# Tuning a minibinder against a Tox-PAAR-like protein

The target, a Tox-PAAR-like domain-containing protein from Gammaproteobacteria: MAAADTSGSNVVINGRTAVHADSGGTLNTVDICKTKRGKKCRAVVYNNVAKSGDTANAAGTVFIEGNPACHKSADFARSKGDEPAKCGGGVRSGTIKQKAEFITASNNVFIEGKPAVRQMDLMVSNNRNTPPMPLMQAGAGKPPEVNLIDSQGVDEGEMPDGSDWDVAGDDLYMTRGRFGRQEA

The starting 71-residue minibinder: MWMQIKKLGGRIFIVVDDDIERKLKEKGMTEEELRELLRREGGRVYPYDPDVIVVESTNPEVANLVYDIFR

The binder's strands meet target strands carrying V30, I32 and R42 to V45, and reach the target's P131 to M133. Its third helix lies against the target's G177 to F179 loop.

Nothing here was measured: all structures and binding effects are computational predictions. Each step alters the reference, meaning the best design so far.

## Step 1

Does R44->Y undermine what the reference already does well? No, it improves predicted binding and is kept. Neither arginine nor tyrosine at this position in the binder's third strand touches the target steadily. The pose shifts, but the contacts do not explain the gain.

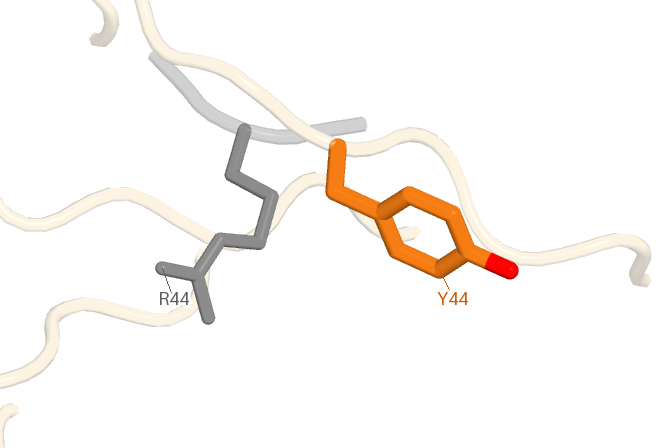
R44->Y has no target residue close enough to draw; close-ups show old side chains in gray, new ones in orange and target residues in blue. In every panel, a dashed line is a polar contact in that particular model; the text goes by what most predictions agree on, which may be fewer bonds.

## Step 2

Are W2->T and R11->E together bad news for binding? Yes, the prediction is far worse, and both are dropped. In the reference, binder W2 rests against target R42 and Y173, while binder R11 hydrogen-bonds to the backbone of target P132 and touches M133. The variant cannot be placed reliably, and neither substitution can be singled out.

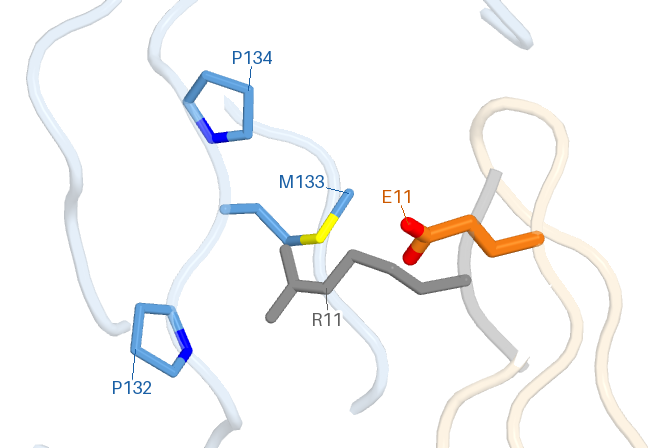
R11->E, with target P132, M133 and P134.

## Step 3

Is it correct that W2->R outperforms the reference? Incorrect; it is predicted to underperform and is discarded. The first-strand tryptophan touches target R42 and Y173, whereas arginine keeps only R42, bringing two positive charges together. The pose shifts, and binder I5 loses target F179. Repulsion may contribute in this setting.

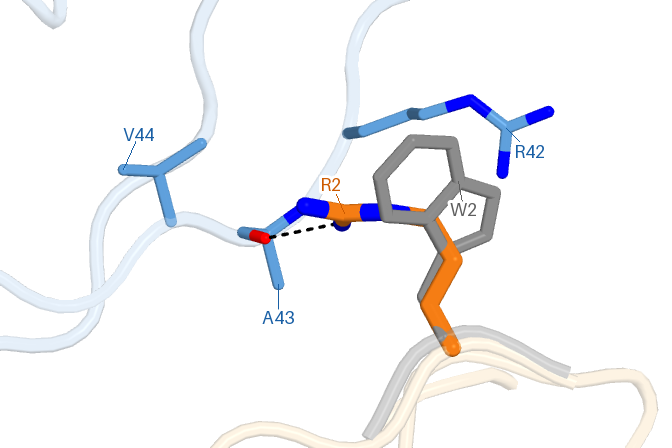
W2->R, with the old binder laid onto the new pose near target R42, A43 and V44.

## Step 4

Do L8->Q and P60->K undermine the reference? No, they build on it in the prediction, and both are carried forward. Binder L8 touches target T29, V30 and M133. Glutamine keeps the last two, and its amide hydrogen-bonds to the backbone of target N28. In the binder's third helix, K60 reaches target F179, where proline has no steady contact.

As the pose shifts, binder F13 gains target M133, and binder Y67 bonds to the backbone of target R176. The credit belongs to the pair.

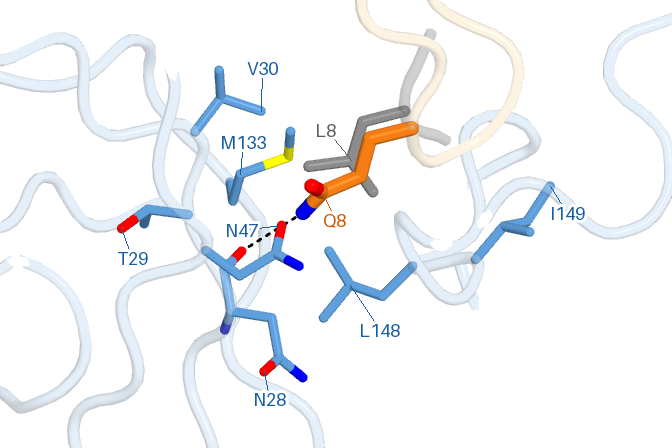
L8->Q, with target N28, T29, V30 and M133.

## Step 5

Is G9->M bad news for binding? No, it is predicted to be good news, and it joins the reference. The binder's loop glycine has no steady target contact, but methionine settles against target P134 and M136 in a shifted pose. Its flexible, nonpolar side chain probably helps by covering this hydrophobic patch.

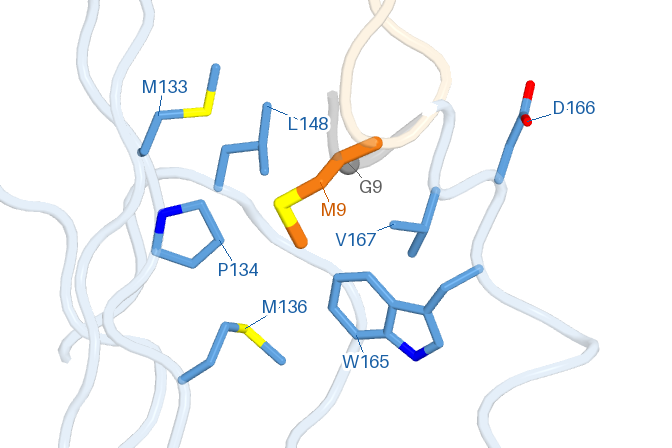
G9->M, with target M133, P134 and M136.

## Step 6

Is it correct that Y46->F outperforms the reference? Incorrect; predicted binding is worse, so tyrosine stays. Binder Y46 leans from a loop onto target P131, while phenylalanine only grazes target R92 as the pose shifts. Only a hydroxyl is removed, so an aromatic ring alone seems insufficient to hold the proline contact.

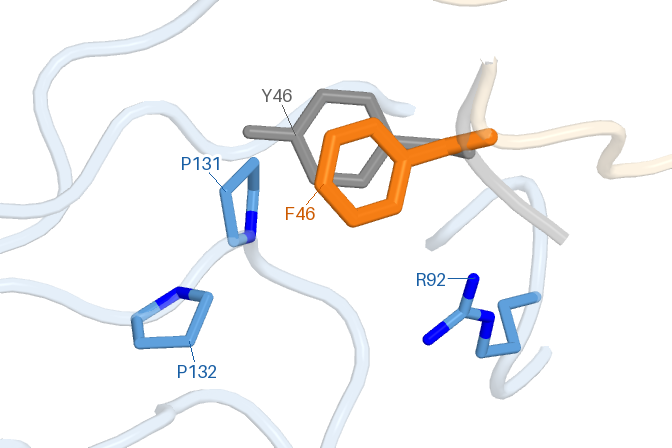
Y46->F, with target R92, P131 and P132.

## Step 7

Does W2->R undermine the present reference? No, this time it keeps pace in the prediction, though it is not adopted. Binder W2 now touches target R37, R42 and M174 and hydrogen-bonds to the backbone of A43. Arginine retains the R42 contact and that bond, but sits near the like charge of R37.

Meanwhile, binder D49 replaces D17 in a salt bridge with target K34. Compared with step 3, this suggests that the cost of arginine depends on the surrounding interface.

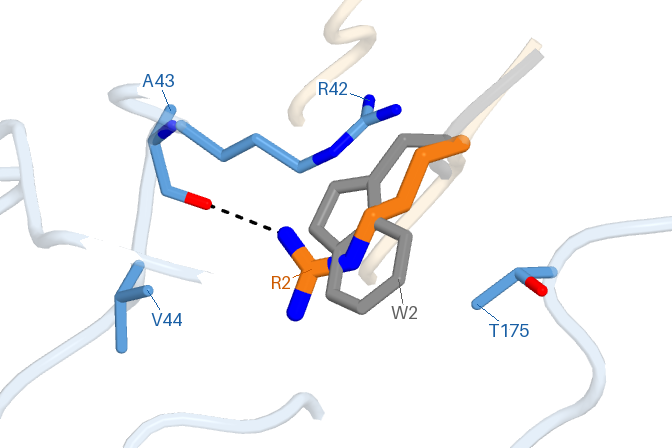
W2->R, with the old binder laid onto the new pose near target R42, A43 and T175.

## Step 8

Is R11->Q bad news for binding? Yes, it is predicted to be much worse and is rejected. From the binder's second strand, arginine bonds to the backbone of target P132 and touches M133. The shorter, neutral glutamine makes no steady contact.

The pose shifts, costing binder D17 its close fit with target R42, and binder Y67 its fit with target R176. Arginine's reach probably anchors this edge, which is also consistent with step 2.

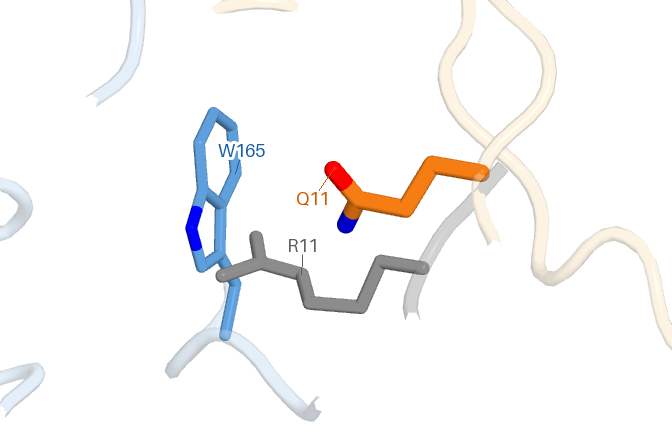
R11->Q, with the old binder laid onto the new pose near target W165.

## Step 9

Is it correct that V15->F outperforms the reference? Incorrect; it falls far short in the prediction, and valine stays. Binder V15 nestles against target I32 and V45, and no trustworthy pose emerges with phenylalanine. The ring is probably too bulky for this nonpolar spot between strands.

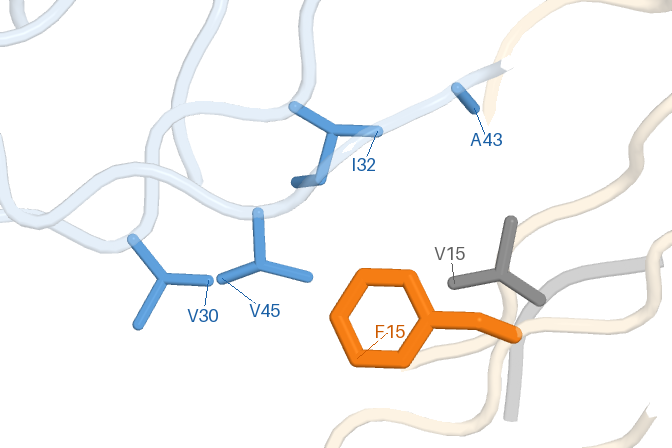
V15->F, with target V30, I32, A43 and V45.

## Step 10

Does N64->F undermine the reference? Yes, severely by the prediction, so it is dropped. From the binder's third helix, asparagine touches target R178 and F179 and hydrogen-bonds to the F179 backbone. Phenylalanine touches only F179, and the binder adopts a different pose. A ring apparently cannot replace the amide's hold on this loop.

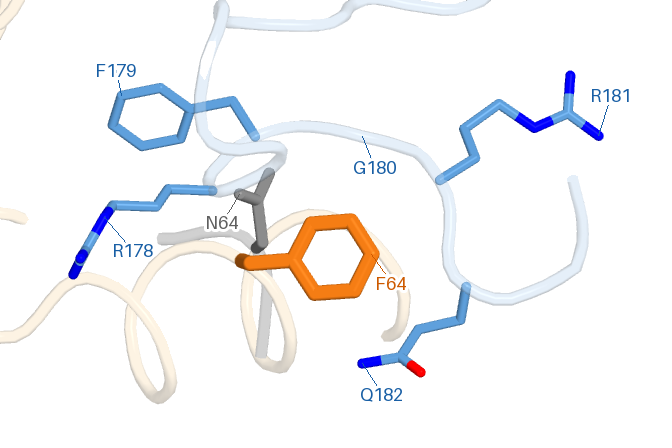
N64->F, with the old binder laid onto the new pose near target R178, F179 and G180.

## Step 11

Is G10->F bad news for binding? Yes, the computed outcome is far worse, and glycine remains. Binder G10 only brushes target D166, and the variant's placement is uncertain. The loop may need glycine's backbone freedom, or it may lack room for a ring.

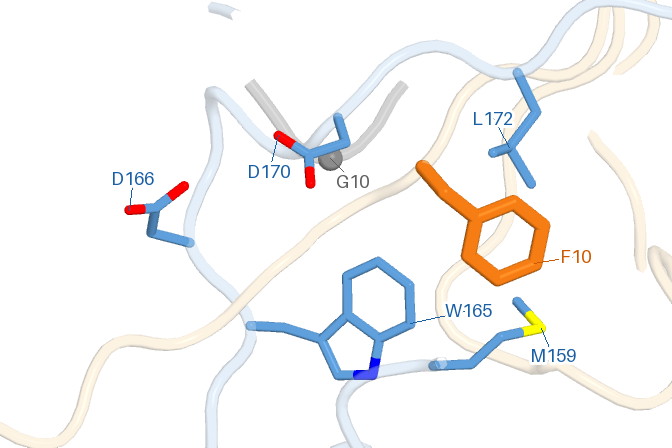
G10->F, with target W165, D166 and D170.

## Step 12

Is it correct that Y46->D outperforms the reference? Incorrect; it is predicted to do far worse and is set aside. The pose shifts, and the binder's short, charged aspartate loses target P131 without finding another steady partner. Both replacements at this position give up that proline, suggesting that the whole tyrosine side chain matters.

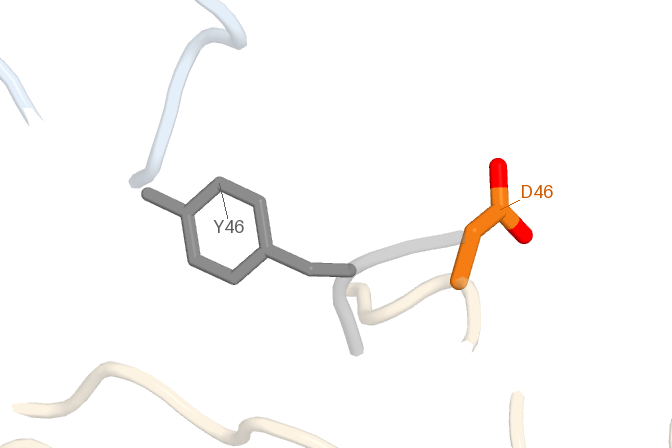
Y46->D, with the old binder laid onto the new pose and no target residue close enough to draw.

## Step 13

Do F13->W and Y67->F undermine the reference? Yes, predicted binding drops sharply, and neither is kept. Binder F13 lies against target V30, P131 and M133. Binder Y67 touches target R176 and G177 and bonds to the R176 backbone.

The variant has no dependable pose. Tryptophan may crowd its site, and phenylalanine lacks tyrosine's hydrogen-bonding hydroxyl, but their effects cannot be separated.

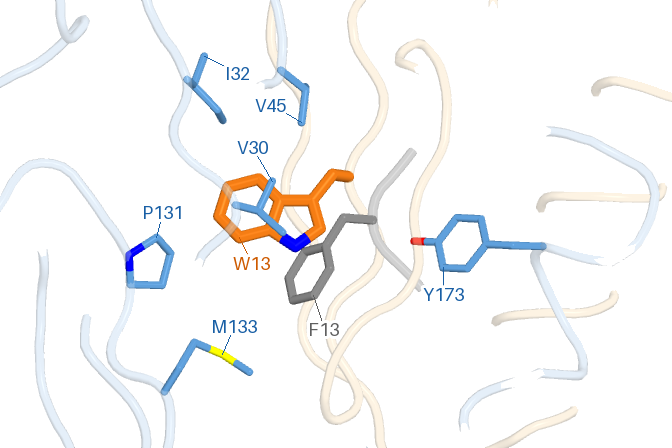
F13->W, with target V30, P131 and M133.

## Step 14

Is V52->S bad news for binding? Yes, the predicted loss is large, so valine stays. In the binder's fourth strand, valine sits against target A43, which the smaller, polar serine hardly reaches.

The pose shifts: binder W2 loses target R37 and its bond to A43, and binder D17 loses its salt bridge to target K34. This small nonpolar contact seems to steady its neighbours.

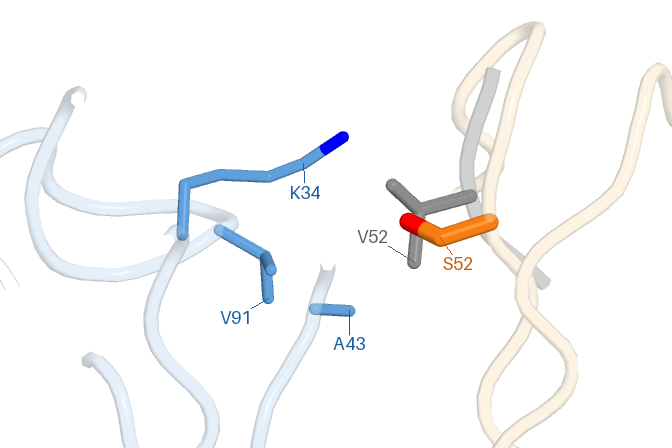
V52->S, with target K34, A43 and V91.

## Step 15

Is it correct that A63->Y outperforms the reference? Incorrect; its prediction is much poorer, and it is discarded. Binder A63 fits against target F179, whereas tyrosine has no steady target contact and the pose is different. A small side chain probably lets the helix approach this loop closely.

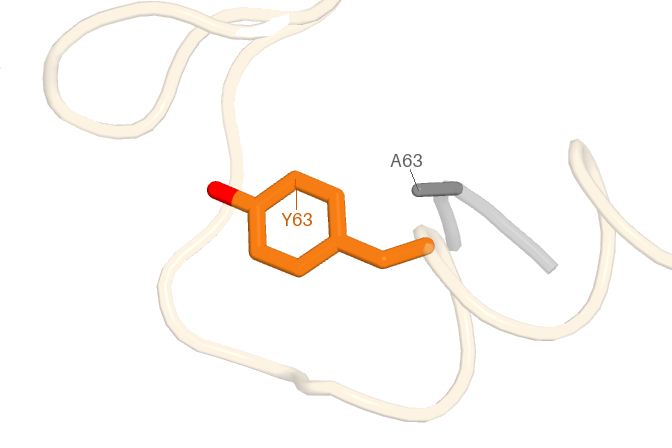
A63->Y, with the old binder laid onto the new pose and no target residue close enough to draw.

## Step 16

Do Q4->M and Y67->F undermine the reference? Yes, they are predicted to do far worse, and both are dropped. Binder Q4 bonds to the backbone of target V45 and touches V45, L172 and M174, while binder Y67 holds target R176 and G177.

Both substitutions remove hydrogen-bonding groups, and no convincing pose results. Y67->F also appears in step 13, but it is never tested alone, so its share remains unknown.

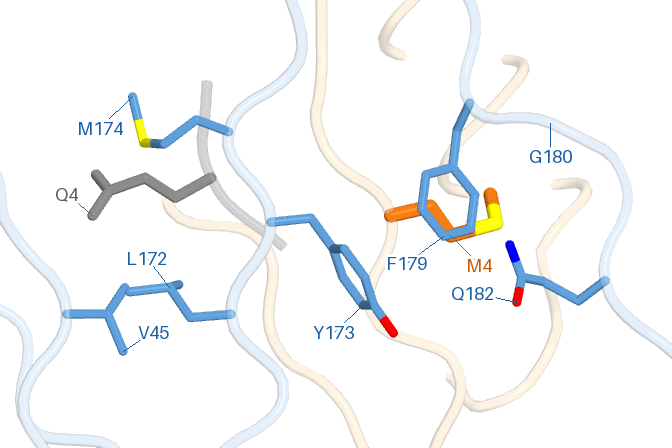
Q4->M, with the variant laid onto the earlier pose near target V45, L172 and M174.

## What this target wants

The best design overall comes from step 5 and carries L8->Q, G9->M, R44->Y and P60->K. It is predicted to bind far better than the start, with a confidently modelled interface.

Its sequence: MWMQIKKQMGRIFIVVDDDIERKLKEKGMTEEELRELLRREGGYVYPYDPDVIVVESTNKEVANLVYDIFR

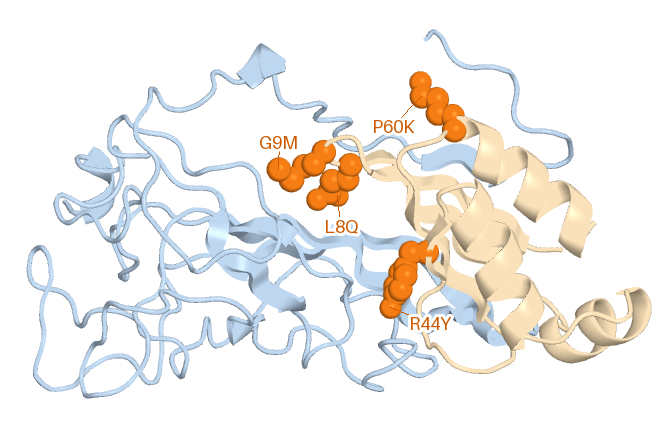
The whole final complex, with the target pale blue, the binder pale orange and side chains that differ from the start as orange spheres.

The predictions favor closely fitted nonpolar side chains on the binder: V15 against target I32 and V45, V52 against target A43, A63 against target F179, and M9 over target P134 and M136. Binder Y46 suits target P131, and binder F13 covers target V30, P131 and M133, though it is never varied alone.

They also favor polar groups that reach the target's backbone, most clearly binder R11 to target P132 and binder N64 to target F179. Binder Q4, Q8 and Y67 make similar bonds, but the evidence for them comes from paired substitutions. Binder I5 and K7 pair backbone to backbone with target Y173 and D171. Binder D17, D51 and D68 form salt bridges among target K34, R42 and R178, although their importance is untested.

The predictions argue against large rings at binder positions 10, 15, 63 and 64, against serine at 52, and against replacing R11 or Y46. Arginine at binder position 2, beside the target's own arginines, at best matches tryptophan.